# Designing a minibinder for a DksA/TraR zinc finger protein

The target is a zinc finger DksA/TraR C4-type domain-containing protein from the Parcubacteria group.

Target sequence: MSITIFSKKKKMDKKNLKEFQDLLEKEKKELEDKINELNSQEKNMAIKTPDFMALEDSSVEADEVEELNNLLSLKSVWENNLYRIEQALERIKKGTYGICEECGELIEIERLKIEPAAQICTKCIKKKNKKTA

Starting binder: NNDSGSARRFIQQMLASLERLRDELSMLIIALAADDDDDDDADDDDDIIAALQRLITRINRVNSVRQFEKVSKAASDLIAKVRRRRQ

Backbone model:
Amino acid sequence: MSITIFSKKKKMDKKNLKEFQDLLEKEKKELEDKINELNSQEKNMAIKTPDFMALEDSSVEADEVEELNNLLSLKSVWENNLYRIEQALERIKKGTYGICEECGELIEIERLKIEPAAQICTKCIKKKNKKTA
Amino acid sequence: NNDSGSARRFIQQMLASLERLRDELSMLIIALAADDDDDDDADDDDDIIAALQRLITRINRVNSVRQFEKVSKAASDLIAKVRRRRQ
């Protein structure tokens, strides 16, 4: 009778879960390649500006400090994206992938198709936006 | 002086901004897709959806502070344009 109605909260289909896992692993590899390239750029800067990473490098110009800060900011963006992807893959292993961190409901499949590492559903995004209005 | 604190604060603000932009762009794509059966033809919505998706791709592929600034402005401009059209 009503058991089916109360079980309408569904786990994500295994086929969709596999597709999201494959996509996340592909994006992980792409980000790892980009981070490796950025790490090479940091080494090239260190070669051109010796003692760049040395302790007490008072000889470093303000321009070079700004350039290092720009590289660190970019590296942080890609490392944060990689972290988000790794969290999503871990949730797949635990069986919690696609569950909204704010309300505990399933995240819309269409949102996950657009943003596989999404952590909150559109309803919770709307609530956050109305609070800031 | 306070360079490491300022750099950390800038990084945190940039990461938060990118996350918020992703969420807003994704929400608009879903809302537009839900409306495609309505009064007007969905062709304009499909073009807007493609542009929103392209911005999400650009956000995920940011590789410089200059690109971050450009994508943030482009995303803010498109979000405002979409919201005006939906009124």

All structures and binding outcomes here are computed predictions rather than measurements.

## 1. Arg22His

Can Arg22His be expected to help the binder engage the target? No, it is predicted to be detrimental. In the binder's first helix, Arg22 forms a salt bridge with the target's Glu115, though it also lies near the like-charged Arg84. Histidine, shorter and mostly neutral, probably cannot replace it, but this variant's placement is too uncertain to read contacts from.

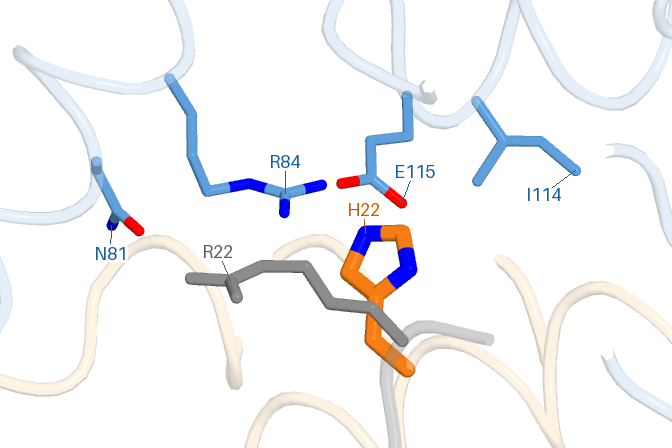
Arg22His near the target's Asn81, Arg84 and Glu115, with the old side chain gray, the new one orange and target residues blue. Here and below, any dashes link polar atoms that lie close in one sampled model; the description keeps to bonds found in a majority of the models.

## 2. Asn60His

Does Asn60His give a better, worse or equivalent predicted binder? An equivalent one. Asn60, in the binder's second helix, only grazes the target's Asn81, and histidine adds just a light touch on Trp78. Neither makes a firm contact, and Asn60 stays.

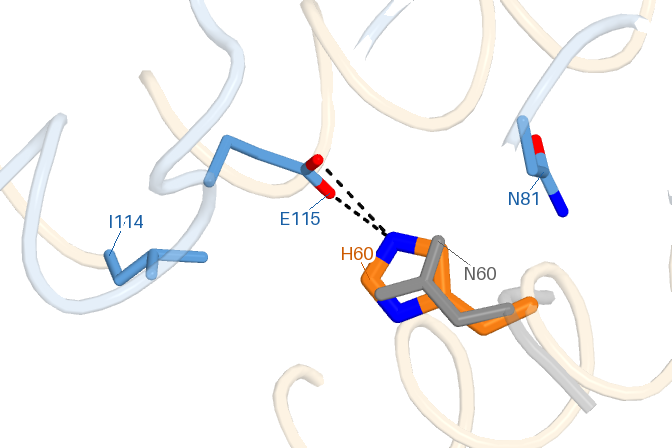
Asn60His beside the target's Asn81, Ile114 and Glu115.

## 3. Leu15Ile

Would swapping in Leu15Ile upgrade predicted binding? No, it is more of a wash. Leu15, in the first helix, rests against the target's Val77 and Asn80. Isoleucine keeps both contacts and adds Ser76, while the binder's Glu19 gains a hydrogen bond to Asn80. The equally sized hydrophobic side chains seem to do the same job, and leucine remains.

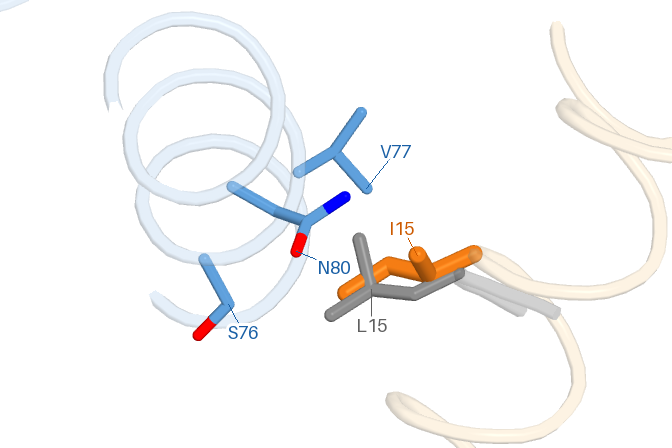
Leu15Ile with the target's Ser76, Val77 and Asn80.

## 4. Val62Leu

Is Val62Leu predicted to benefit target engagement? Yes, greatly, and this variant becomes the best design so far. Val62, in a binder loop, makes a backbone hydrogen bond to the target's Trp78. Leucine keeps it and reaches the target's Val77, plausibly burying more hydrophobic surface.

Other contacts shift too. The binder's Asn60 gains a hydrogen bond to the target's Glu115, the binder's Arg22 loses its salt bridge to that residue, and the binder's Asn63 leaves the target's Leu74. The gain may partly reflect this wider resettling.

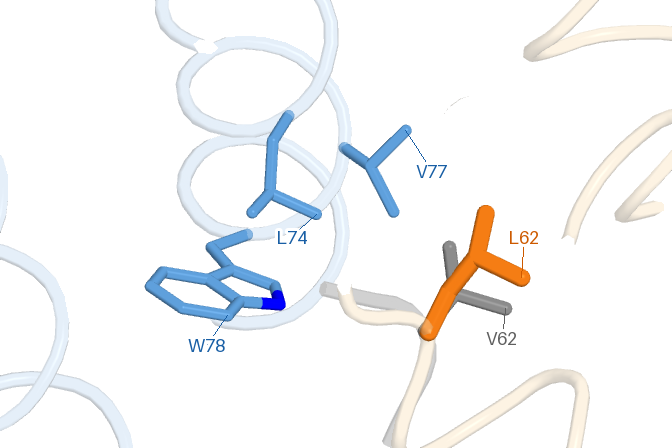
Val62Leu with the target's Leu74, Val77 and Trp78.

## 5. Ile30Ala

With Leu62 in place, is the Ile30Ala variant predicted to be better, worse or equivalent? Far worse. Ile30, in the first helix, lies against the target's Glu110 and Arg111, whereas alanine merely brushes Thr122. The binder's Met27 also loses contact with the target's Thr122 and Ile125. A new salt bridge from the binder's Glu19 to the target's Arg84 does not compensate, suggesting that this patch depends on nonpolar bulk.

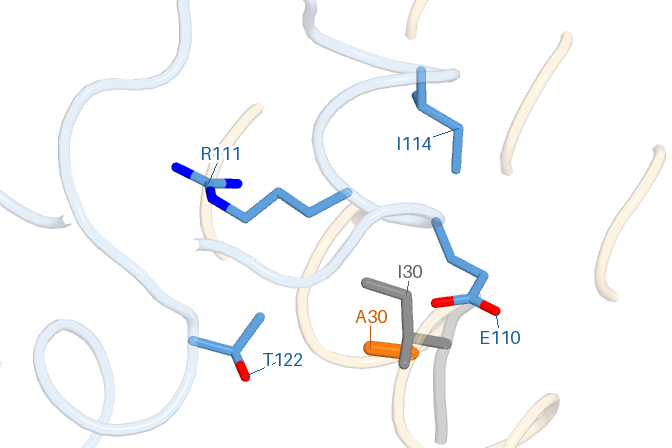
Ile30Ala among the target's Glu110, Arg111, Ile114 and Thr122.

## 6. Leu18Gln

Suppose someone swaps in Leu18Gln: is that a predicted upgrade? No, a downgrade. Leu18, in the first helix, sits snugly against the target's Val77. Glutamine only skims Val77, Asn80 and Asn81, and the binder's Met14 loses its contact with the target's Ser73. A polar amide is probably a poor partner for valine's methyl groups.

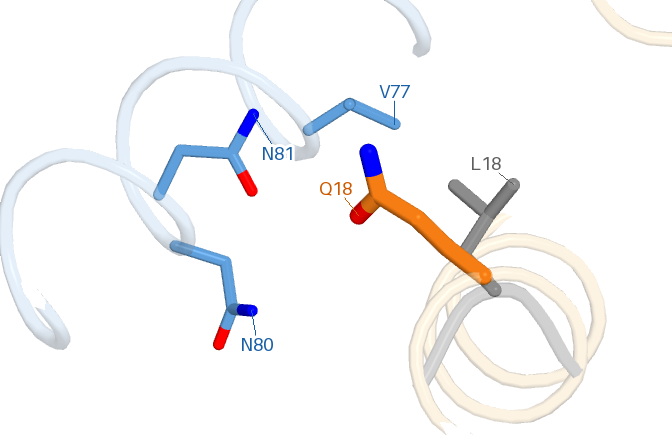
Leu18Gln beside the target's Val77, Asn80 and Asn81.

## 7. Arg22Gln

Can Arg22Gln be regarded as beneficial in the prediction? No, it is strongly detrimental. In the best design so far, Arg22 hydrogen-bonds to the target's Asn81 and lies against Arg84 and Glu115. Glutamine can form hydrogen bonds too, but may lack the reach or charge needed. The variant has no reliable modelled position on the target, so that explanation is tentative.

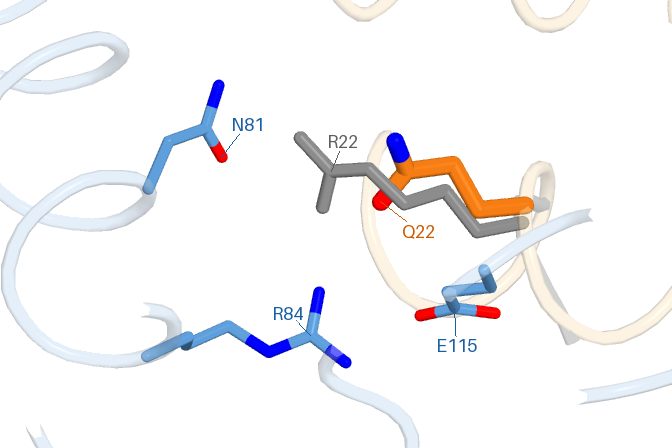
Arg22Gln near the target's Asn81, Arg84 and Glu115.

## 8. Ile29Tyr

How does Ile29Tyr compare in predicted binding: better, worse or equivalent? Equivalent. Ile29, in the first helix, contacts the target's Ile114. Tyrosine preserves this and extends to Glu110, so there seems to be room for a ring but little reward for one. The change is not kept.

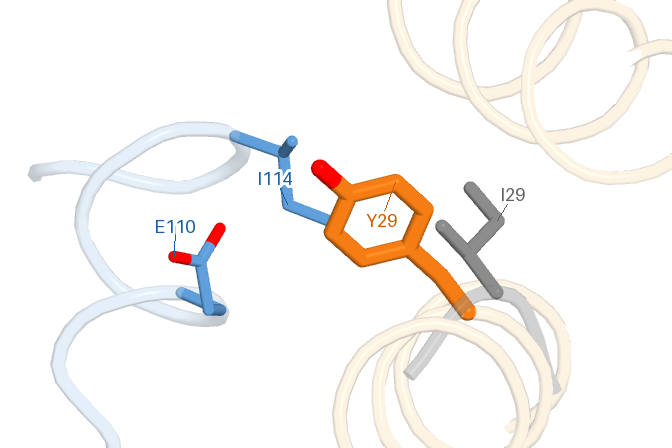
Ile29Tyr with the target's Glu110 and Ile114.

## 9. Val65Ala

Would Val65Ala be an upgrade for modelled binding? No, a step down. Val65, in the binder's third helix, leans on the target's Asn70. Alanine makes only glancing contact with Asn70 and Ser73, so valine's two extra carbons probably provide useful packing, even against a polar residue.

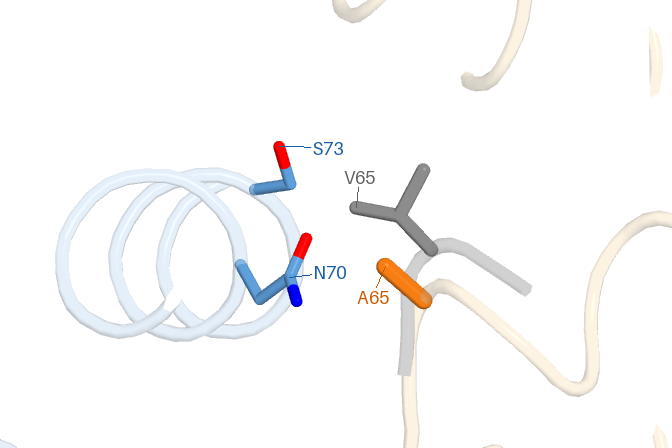
Val65Ala beside the target's Asn70 and Ser73.

## 10. Ser64Leu

Should Ser64Leu be expected to aid engagement of the target? No, it is predicted to do considerable harm. Ser64, in the binder's loop, scarcely meets the target's Leu74, and with leucine the binder cannot be placed with confidence. So faint an original contact does not explain the loss. Leucine might crowd the interface or disturb the loop's shape.

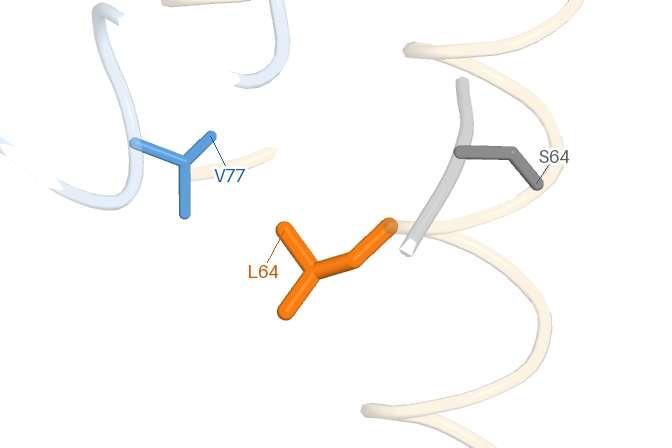
Ser64Leu near the target's Val77, with the variant laid onto the earlier design's pose.

## 11. Arg22Val

Is the predicted binder better, worse or equivalent with Arg22Val? Much worse. Valine gives up arginine's hydrogen bond to the target's Asn81 and its packing against Arg84, leaving a faint touch on Glu115. The binder's Asn60 loses its hydrogen bond to Glu115, although its Ser26 gains contact with the target's Ile114. Together with histidine and glutamine, valine suggests that this site needs arginine's length, its charged tip, or both.

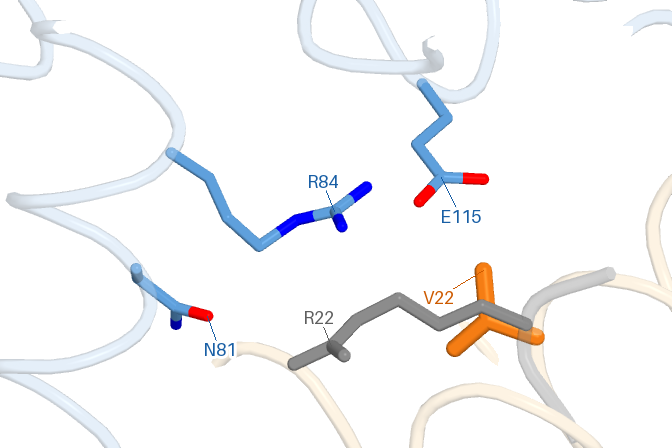
Arg22Val with the target's Asn81, Arg84 and Glu115.

## 12. Ile11Met

If Ile11Met is swapped in, does predicted binding improve? No, it declines. Ile11, in the first helix, rests on the target's Ser73, and methionine contacts both Ser73 and Ser76. These contacts do not account for the result, though a more flexible side chain may cost more to hold in place.

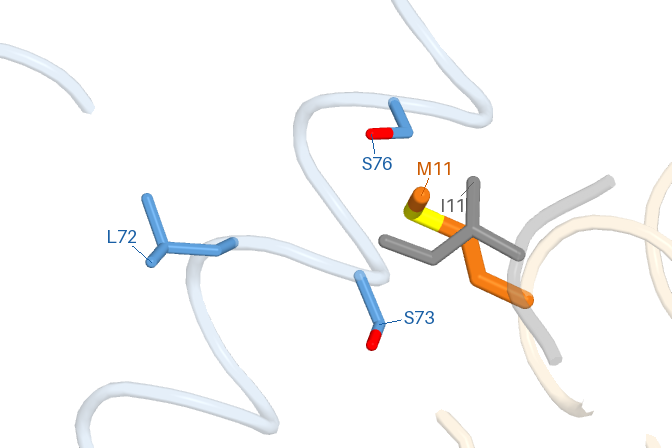
Ile11Met alongside the target's Leu72, Ser73 and Ser76.

## 13. Ile30Met

Can Ile30Met be counted as a predicted benefit? No, it is inconsequential and is not adopted. Methionine retains isoleucine's contacts with the target's Glu110 and Arg111 and adds Glu108 and Thr122. Set beside the alanine variant, this suggests that the position needs enough nonpolar bulk but gains little from extra reach.

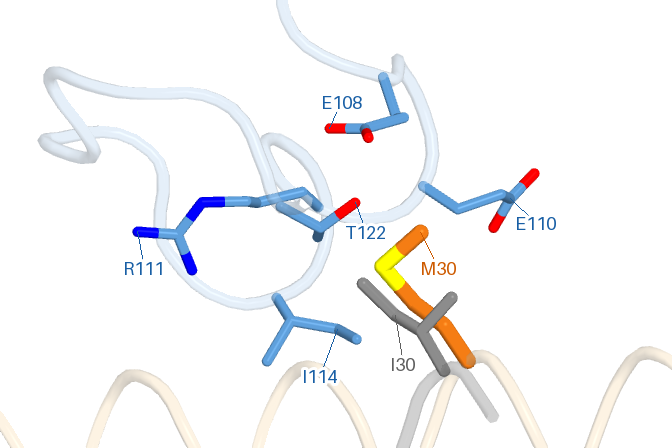
Ile30Met among the target's Glu108, Glu110, Arg111, Ile114 and Thr122.

## 14. Arg61His

Does Arg61His make a better, worse or equivalent binder in the prediction? A better one, which joins Leu62 in the best design so far. Arg61, in the binder's loop, has only loose contact with the target's Glu30 and Lys34. Histidine instead forms a hydrogen bond to the target's Glu27. That bond probably helps, as may removing a positive charge from beside Lys34.

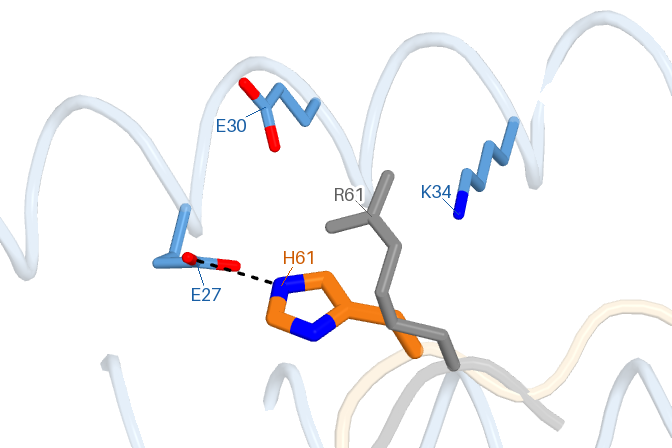
Arg61His with the target's Glu27, Glu30 and Lys34.

## 15. Leu18Gln

Suppose Leu18Gln goes into the design carrying His61 and Leu62: is it a predicted upgrade there? No, a large downgrade. Leucine's close fit against the target's Val77 gives way to weak touches on Val77 and Asn81, and the binder's Met14 again parts from the target's Ser73. The same pattern in two backgrounds strengthens the case for a hydrophobic residue here.

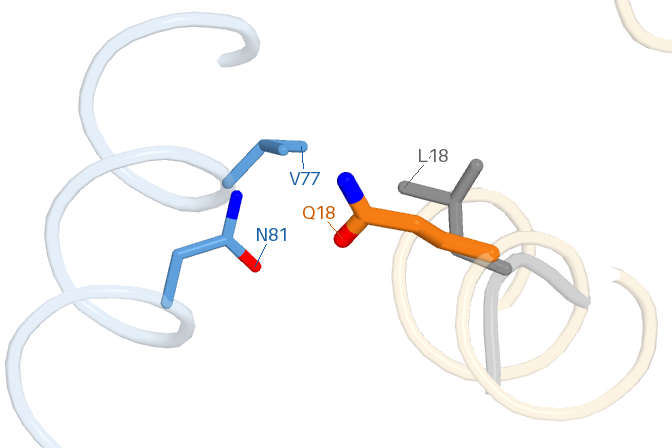
Leu18Gln near the target's Val77 and Asn81.

## 16. Leu15Val

Is Leu15Val expected to be beneficial for engaging the target? No, it is detrimental. Valine still contacts the target's Val77 and Asn80, and the binder's Glu19 gains a hydrogen bond to Asn80. However, the binder's Arg22 stops packing against the target's Arg84, and its Asn60 loses the hydrogen bond to Glu115. Since isoleucine, also branched near the backbone, is tolerated in the starting design, valine's smaller size is the likelier cause.

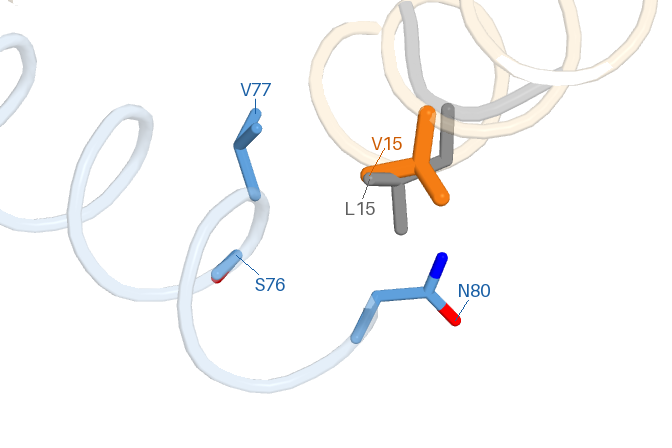
Leu15Val with the target's Ser76, Val77 and Asn80.

## The best design and what the target favors

The best design overall carries Arg61His and Val62Leu. It is predicted to bind far better than the starting design, with a confidently modelled interface.

Final binder: NNDSGSARRFIQQMLASLERLRDELSMLIIALAADDDDDDDADDDDDIIAALQRLITRINHLNSVRQFEKVSKAASDLIAKVRRRRQ

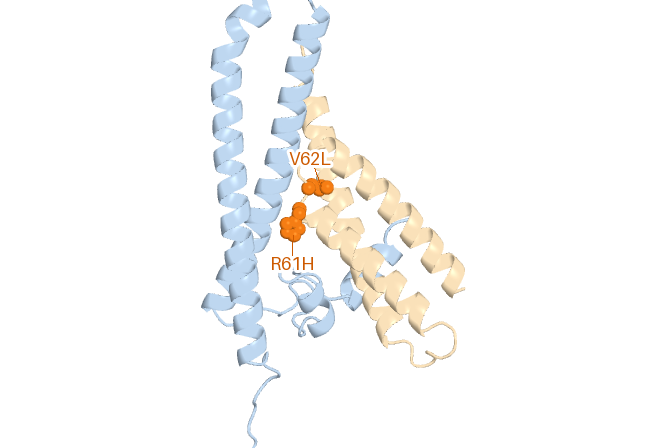
The whole final complex, with the target pale blue, the binder pale orange and the side chains that differ from the start as orange spheres.

The predictions favor hydrophobic cover along the target helix bearing Ser73, Val77 and Asn80, supplied by the binder's Ile11, Met14, Leu15 and Leu18. Position 11 prefers isoleucine to methionine, position 15 suits leucine or isoleucine, and position 18 prefers leucine to polar glutamine. Nearby, Val65 serves better than alanine against the target's Asn70.

Further along the binder's first helix, Arg22 outperforms every replacement tried, despite its nearness to the target's Arg84. Position 30 needs a sizeable nonpolar side chain against the target's Glu110 and Arg111, while position 29 accepts isoleucine or tyrosine against Ile114. The binder's Asp23 and Ser26 also make polar bonds to the target's Arg111, though no variant tests them.

In the binder's loop, the predictions favor histidine at 61, bonding to the target's Glu27, and leucine at 62, whose backbone bonds to Trp78. Leucine's side-chain contact with Val77 is not evident in the final model, so the source of its benefit remains uncertain. They argue against leucine at 64, against shrinking the side chains at 15, 22, 30 and 65, and against assuming that a change helps simply because it touches more of the target.